The target is a bacterial plasmid stabilization protein, or possibly one domain of it: MNYAVLVTDHVRRYAEGLPAEMKQLFVGAHTILSENPHKGHAMVGRLEGLRRFKAGPFRLVYEVDEKRRTLTTLMISWDS

The starting binder is a nanobody of 121 residues: QVQLVESGGGLVQPGGSLRLSCAASGIFSERLPMGWYRQAPGKQRELVARSLSDDYLIYADSVKGRFTISRDNDKSTVYLQMNSLKPEDTAVYYCNIIVLLRDGNSLERSWGQGTQVTVSS

Structure prediction before any mutation:
Amino acid sequence: MNYAVLVTDHVRRYAEGLPAEMKQLFVGAHTILSENPHKGHAMVGRLEGLRRFKAGPFRLVYEVDEKRRTLTTLMISWDS
Amino acid sequence: QVQLVESGGGLVQPGGSLRLSCAASGIFSERLPMGWYRQAPGKQRELVARSLSDDYLIYADSVKGRFTISRDNDKSTVYLQMNSLKPEDTAVYYCNIIVLLRDGNSLERSWGQGTQVTVSS
């Protein structure tokens, strides 16, 4: 049973501006995470409770609500 | 660093109303999810209400129809309007915000200090 994928307004705007190939990576990453949001790695320190996932040149930072079975992507950035 | 200042808590009778405010200050580029959590004595902190976007609001089942989360026009303050309060709503209420920092590549999660809400039976 897949998790529902939510994005913040920031992430939605970022994704809307991506070239088509990068949008495909964005969608593919969220398909992977919707099936198993624990494939990303737990973050530490002040961001404890969040998770990160690398999708090609992207790093996604997201959180998981197990009760509602949702994941929410909070930030997407280039891995520079 | 982002700092949060909560206000609006207090003592109220059942059926009463309170409005909580959470003002964020500091250096950041954008506000992301903003919300309210609460913790009653001896219980775990639980979600009360959260705004993921202007069009997507989440409420705990126990508060739906009674509580409303909102933001002011410049999005510097988030509010929780609490109506039809019950003794079960007694808790410390915490504001939480995640912000995108000015480098566009870093997040910071910040919690308020908490404000006490007491609904006396």
């Amino acid at each position: 049973m897949n998790y529902a994928v939510l994005v913040t307004d920031h992430v939605r705007r970022y994704a809307e501006g991506l070239p088509a190939e990068m949008k495909q990576l964005f969608v593919g990453a969220h398909t992977i995470l919707s099936e198993n949001p624990h494939k990303g790695h737990a973050m530490v320190g002040r961001l404890e409770g969040l998770r990160r996932f690398k999708a090609g040149p992207f790093r996604l930072v997201y959180e998981v609500d197990e009760k509602r079975r949702t994941l929410t992507t909070l930030m997407i950035s280039w891995d520079s | 660093q982002v700092q949060l200042v909560e206000s609006g808590g207090g003592l109220v009778q059942p059926g009463g109303s309170l409005r909580l405010s959470c003002a964020a200050s500091g250096i950041f580029s954008e506000r992301l999810p903003m919300g309210w959590y609460r913790q009653a004595p001896g219980k775990q902190r639980e979600l009360v209400a959260r705004s993921l976007s202007d069009d997507y609001l989440i409420y705990a089942d126990s508060v739906k129809g009674r509580f409303t989360i909102s933001r002011d026009n410049d999005k510097s303050t988030v509010y929780l309007q609490m109506n039809s309060l019950k003794p079960e709503d007694t808790a410390v209420y915490y504001c939480n915000i995640i912000v995108l920092l000015r480098d566009g590549n870093s997040l910071e999660r910040s919690w308020g200090q908490g404000t006490q809400v007491t609904v006396s039976s």

The site on the target centers on strand residues L6, V7, R59, V61, E63, T72, L74, M75 and S77. Helical residues D9, H10 and R13 contribute too, along with loop residues including T8, E48 and R68. Nanobody positions are numbered straight along the chain, not by an antibody scheme. All structures and binding changes here are computed, not measured. Each variant is built on the best design so far, the incumbent, and compared with it.

We begin with R31P, in the binder's CDR1 loop. The starting design has no reliable placement on the target, so R31 has no known contacts. The variant's affinity is estimated to be far higher than the incumbent's, and P31 is carried forward. Yet the proline makes no lasting contact with the target. Its ring restricts the backbone, so it may help by holding CDR1 in a shape that presents its neighbors well.

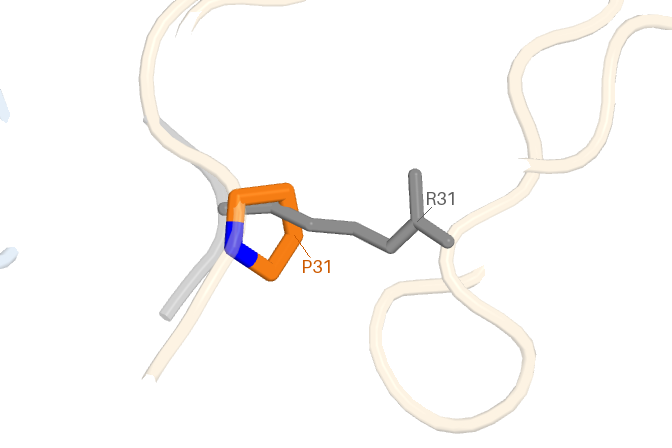
R31P, with no target residue near enough to draw; in the close-ups, old side chains are gray, new ones orange and target residues blue. Only one of the repeated predictions is pictured each time, with dashes for its possible hydrogen bonds; the discussion ignores those that don't recur across predictions.

Next door, L32F replaces a leucine that packs against the target's T8 and H10. The prediction places it far below the incumbent. The model can no longer settle on a binding pose, so there are no new contacts to inspect. Phenylalanine is also hydrophobic, but its broad, rigid ring may not fit the space that leucine fills.

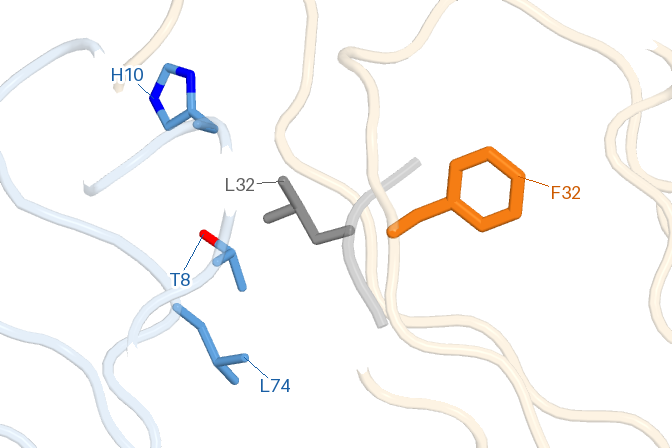
L32F beside the target's T8, H10 and L74.

L32I swaps the same leucine, lying against T8 and H10, for its isomer. Predicted affinity worsens sharply. I32 still packs on T8 but no longer on H10. Isoleucine branches one carbon closer to the backbone, which suggests that this position depends on leucine's particular shape and reach as well as its greasiness.

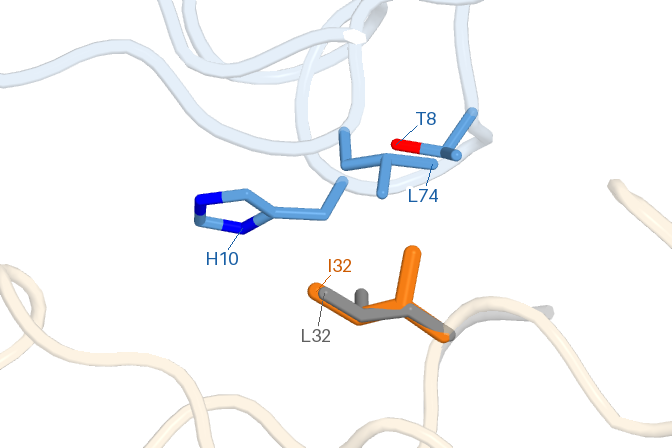
L32I with target residues T8, H10 and L74.

In CDR2, L52D puts a negative charge in place of a leucine that rests on the target's T72. Carrying it, the binder is expected to bind worse than the incumbent. D52 keeps the packing and adds a hydrogen bond to T72. Elsewhere, the binder's I98 meets the target's L50, and its R109 forms a salt bridge with E63. These gains may be outweighed by the cost of stripping water from a carboxylate, especially with the target's acidic E63 nearby.

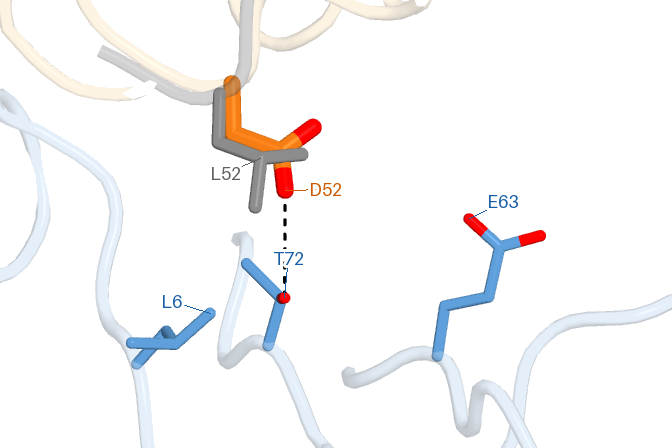
L52D among the target's L6, E63 and T72.

E30L replaces a CDR1 glutamate that forms a salt bridge with the target's R13. With this swap, the binder is predicted to bind much less avidly, and it no longer has a dependable pose. Leucine can neither pair with arginine's charge nor accept a hydrogen bond through its side chain. The likely lesson is that E30 helps fix the loop against the target's helix.

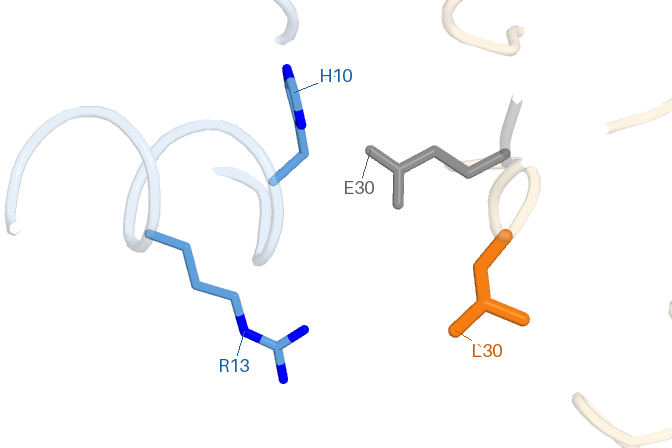
E30L facing the target's H10 and R13.

L57A trims a CDR2 leucine that has no consistent contact with the target. Affinity is estimated to be higher than the incumbent's, so A57 joins P31 in the design. The alanine makes no steady contact either, which leaves the gain unexplained by the interface. An effect on the binder's own local shape is one possibility.

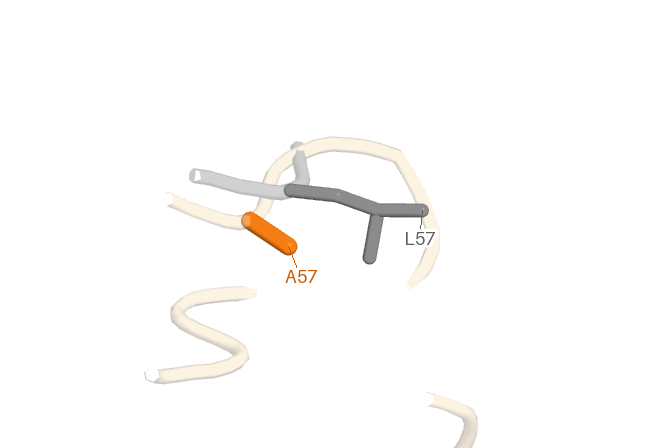
L57A, with no target residue close enough to be shown.

Back in CDR1, P33V changes a proline that packs on the target's L74. The model puts this variant well below the incumbent. V33 only grazes T8 and L74, while the binder's E30 loses its hydrogen bond and packing with H10 and its salt bridge with R13. The binder's L52 and I98 gain packing on L6 and L74 respectively, but this does not compensate. Losses three residues from the swap suggest that P33 sets the shape of the loop.

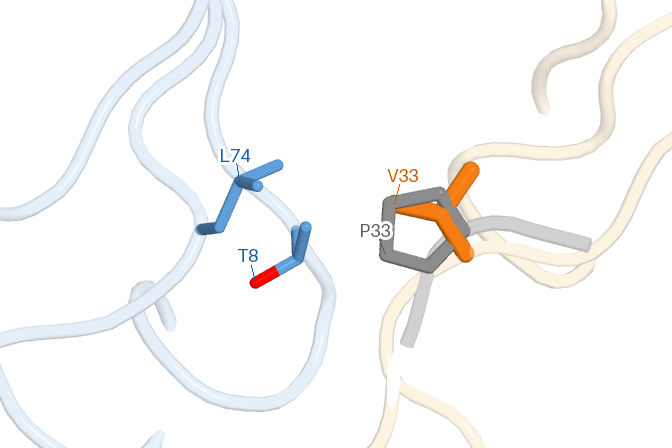
P33V next to the target's T8 and L74.

Y56Q+N105S changes two loops at once. Y56, in CDR2, packs on the target's L6, and N105, in CDR3, packs on S77. Computed affinity drops steeply. Q56 merely brushes L6, V7 and R12, while S105 makes a backbone hydrogen bond to R59. New contacts appear from the binder's S53 to D9, I58 to L6 and E108 to R46, but its D61 loses a salt bridge with K67. Giving up the aromatic ring on L6 is a plausible cost, although neither swap can be blamed separately.

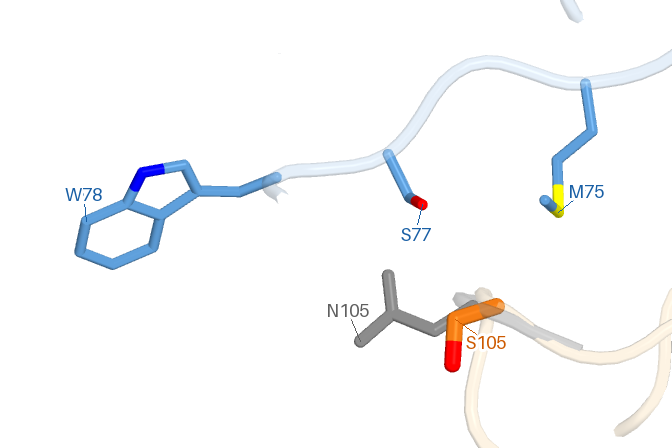
The N105S half of the pair, with the target's M75, S77 and W78.

N105D gives the asparagine that lies against the target's S77 a negative charge, with almost no change in size. Carrying it, the binder is predicted to bind far worse than the incumbent. D105 keeps the packing on S77 and makes a backbone hydrogen bond to R59, so the local contacts do not explain the drop. The one contact lost is in another loop, the hydrogen bond from the binder's E30 to H10, which hints at a shift in how the whole binder sits.

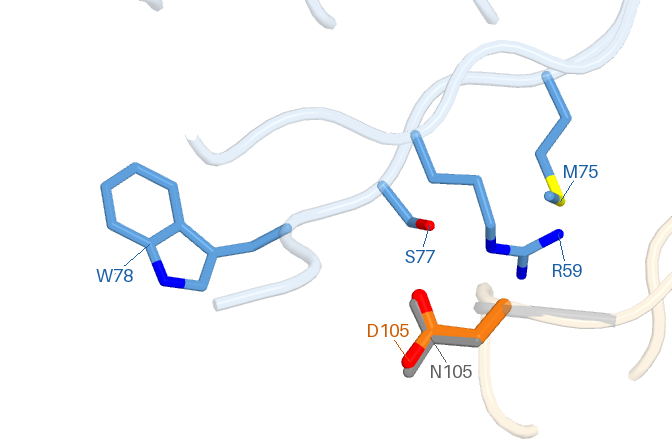
N105D near the target's R59, M75, S77 and W78.

S53Y places a large aromatic side chain where a CDR2 serine only skims the target's V7 and D9. With it, the binder is expected to hold the target much less tightly. Y53 does pack on T8 and D9, and the binder's L52 and E108 gain contacts with L6 and R46. However, E30 loses its hold on H10, and the binder's D54 loses its backbone hydrogen bond to D9. The ring appears to make room for itself by displacing more useful interactions.

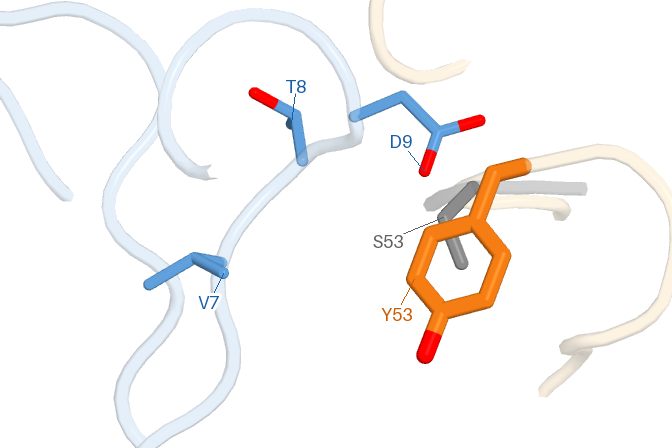
S53Y alongside the target's V7, T8 and D9.

P33A tries a small side chain in place of the proline on the target's L74. The variant's affinity is estimated to be far lower than the incumbent's. A33 hardly reaches L74, and the binder's E30 again lets go of H10. The D61 salt bridge with the target's K67 also goes, while L52 gains L6 and R109 gains E63. Since valine and alanine both disturb E30, the missing proline ring is a likelier cause than side-chain size alone.

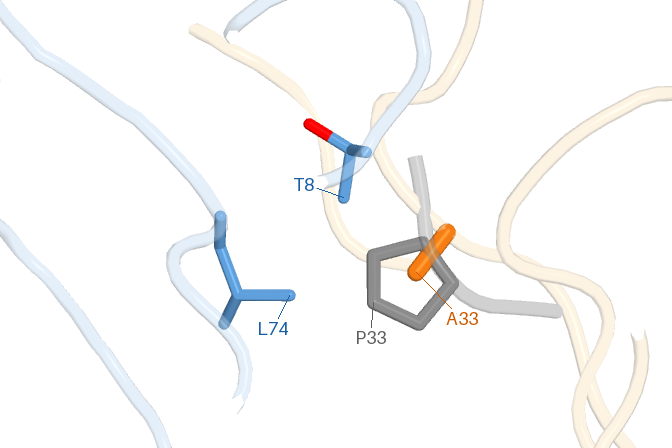
P33A with the target's T8 and L74.

Y56W enlarges the aromatic residue that packs on the target's L6. The prediction ranks it far beneath the incumbent. W56 still packs on L6, but the binder's D61 loses the target's K67 and its N105 loses S77. Keeping an aromatic contact is evidently not enough. The larger ring may nudge the binder out of position, though the contacts do not establish that.

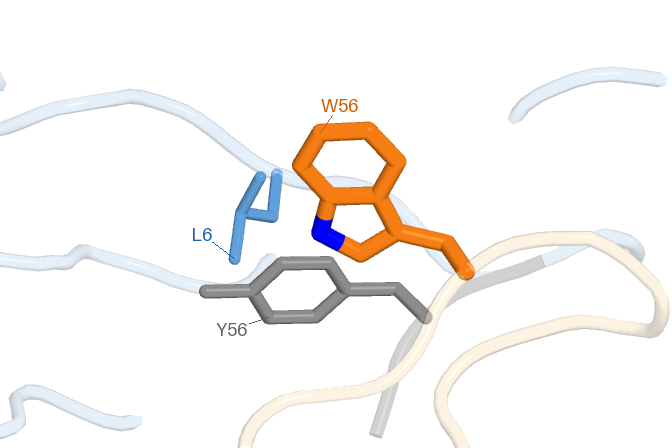
Y56W against the target's L6.

L52I+R109K combines two conservative swaps. L52 packs on the target's T72, and R109, in CDR3, hydrogen-bonds to the backbone of E48. Predicted affinity improves, and both swaps enter the incumbent. I52 and K109 each keep the old contact. Elsewhere, the binder's L32 and P33 both gain packing on T8, while D61 loses K67 and L107 loses L47. A snugger fit of CDR1 could account for the gain, but neither swap is tested alone, so the credit belongs to the pair.

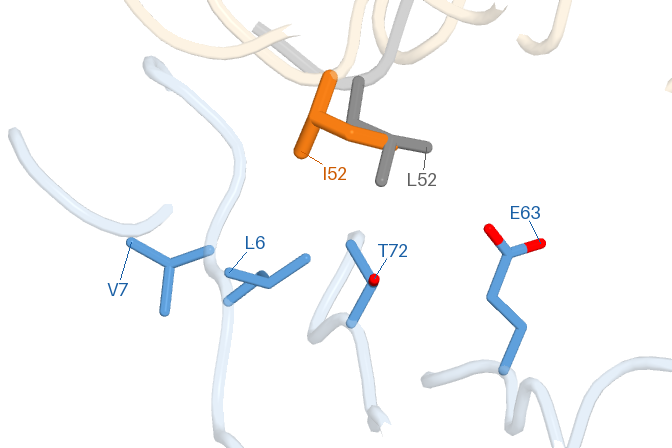
The L52I half of the pair, with the target's L6, V7, E63 and T72.

P33N puts a polar side chain in place of the proline, which now packs on both T8 and L74 of the target. Carrying it, the binder is modelled as binding far worse than the incumbent. N33 stays on L74 and adds a hydrogen bond to E63, but gives up T8. The binder's L32 also leaves T8, E30 loses its hydrogen bond to H10, and L100 stops packing on H10. One new polar contact seems a poor trade for a well-seated loop.

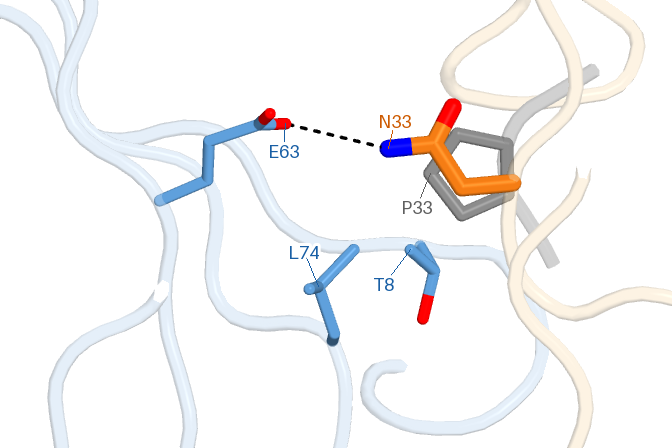
P33N among the target's T8, E63 and L74.

N105D returns on the updated incumbent, where N105 makes a backbone hydrogen bond to the target's R59 and a hydrogen bond to S77. With it, the binder is predicted to bind about as well as before, and N105 stays. D105 keeps both bonds and adds a salt bridge with R59, whose benefit may be offset by the cost of desolvating the charges. This time the bond between E30 and H10 is not lost. The contrast with the earlier attempt shows that a swap's predicted effect can depend on the rest of the design.

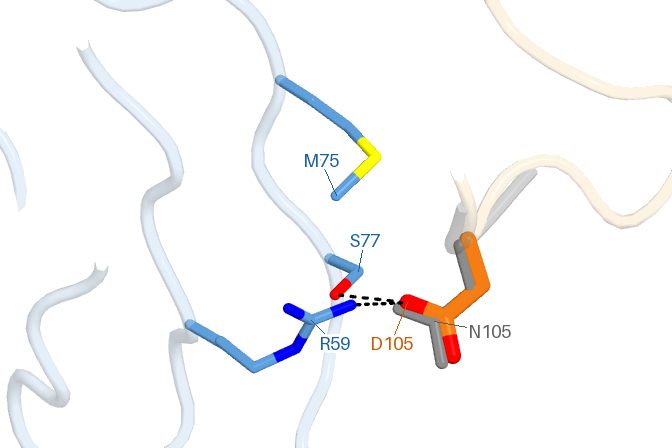
N105D with the target's R59, M75 and S77.

P33V also gets another look, now replacing a proline that touches both T8 and L74. Affinity is estimated to be lower than the incumbent's, though the drop is less severe than before. V33 packs only on L74. The binder's K109 gains packing on L47, but L32 loses T8 and E30 loses its hydrogen bond to H10. Every replacement tried for P33 breaks that bond, supporting the idea that the proline positions its neighbors.

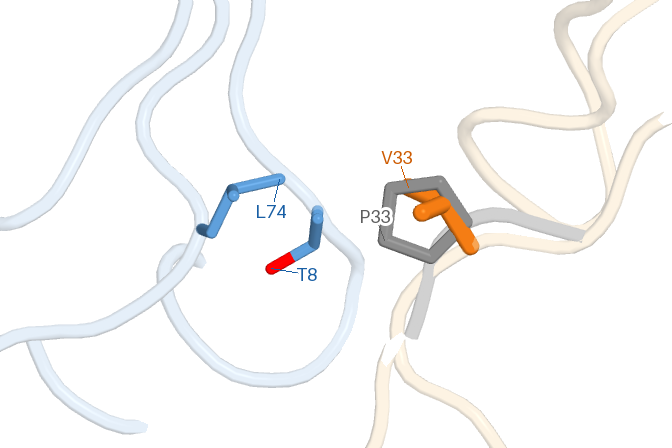
P33V in the updated design, beside the target's T8 and L74.

D54H changes a CDR2 aspartate that packs on the target's D9 and makes a backbone hydrogen bond to it, bringing two negative charges close together. The model places the variant level with the incumbent, so D54 remains. H54 keeps the packing and the backbone bond, and adds another hydrogen bond to D9. However, the binder's D55 now sits close to D9. The repulsion may simply have moved to the next residue.

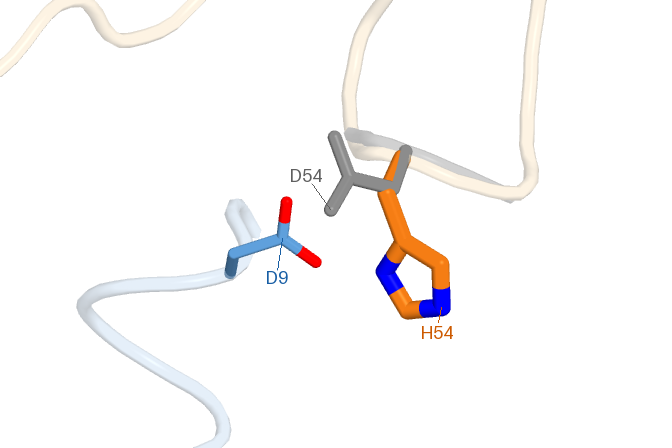
D54H facing the target's D9.

L32P puts a proline between P31 and P33, replacing the leucine that packs on the target's T8 and H10. Computed affinity falls a long way. P32 has no stable contact with the target, and the binder's P33 and L107 both lose L74, although I98 gains it. Proline lacks leucine's reach, and three in a row probably force an awkward loop shape.

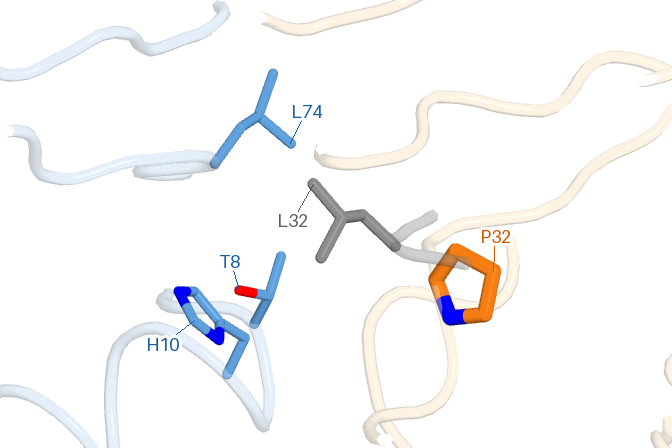
L32P near the target's T8, H10 and L74.

The best design overall carries R31P+L52I+L57A+R109K. It is predicted to bind far better than the start, and its interface is modelled with confidence.

Its sequence is: QVQLVESGGGLVQPGGSLRLSCAASGIFSEPLPMGWYRQAPGKQRELVARSISDDYAIYADSVKGRFTISRDNDKSTVYLQMNSLKPEDTAVYYCNIIVLLRDGNSLEKSWGQGTQVTVSS

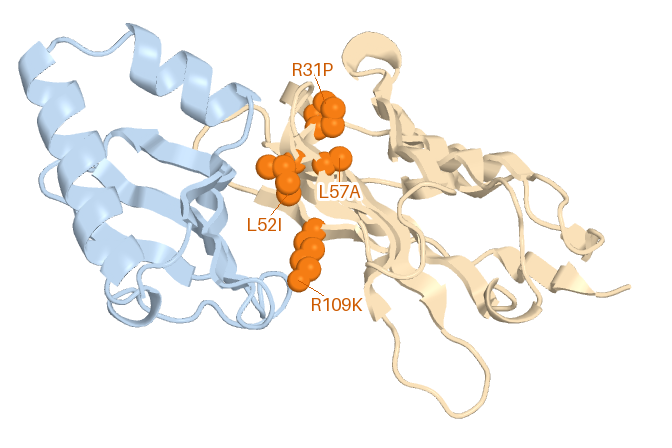
The final complex, with the target in pale blue, the binder in pale orange and the side chains that differ from the start as orange spheres.

For this target, the predictions favor a firmly shaped CDR1. The binder's E30 supplies an acid that pairs with R13 and hydrogen-bonds to H10, and every variant that loses that hydrogen bond fares worse. L32 fits against T8 and H10 better than phenylalanine, isoleucine or proline. P33 packs on T8 and L74 and outperforms valine, alanine and asparagine, while P31 seems to support the loop without touching the target.

In CDR2, the predictions favor an aliphatic residue at 52 against T72, a small one at 53, tyrosine at 56 against L6, and alanine over leucine at 57. Position 54 makes its backbone bond to D9 as either aspartate or histidine. In CDR3, N105 bonds to R59 and S77, with aspartate at best its equal, and lysine or arginine at 109 reaches the backbone of E48.

The remaining contacts are modelled but untested by swaps. The binder's R50 pairs with E63 and its I58 packs on R68, while L100 covers H10 and M75, and L107 covers V61, L74 and M75.

The predictions argue against extra bulk at 32, 53 or 56, a negative charge at 52, and replacing E30 with a hydrophobic residue. They also caution against judging a swap by the contacts it adds, since a new hydrogen bond or packing contact repeatedly comes with a weaker predicted fit when CDR1 loses its hold on H10.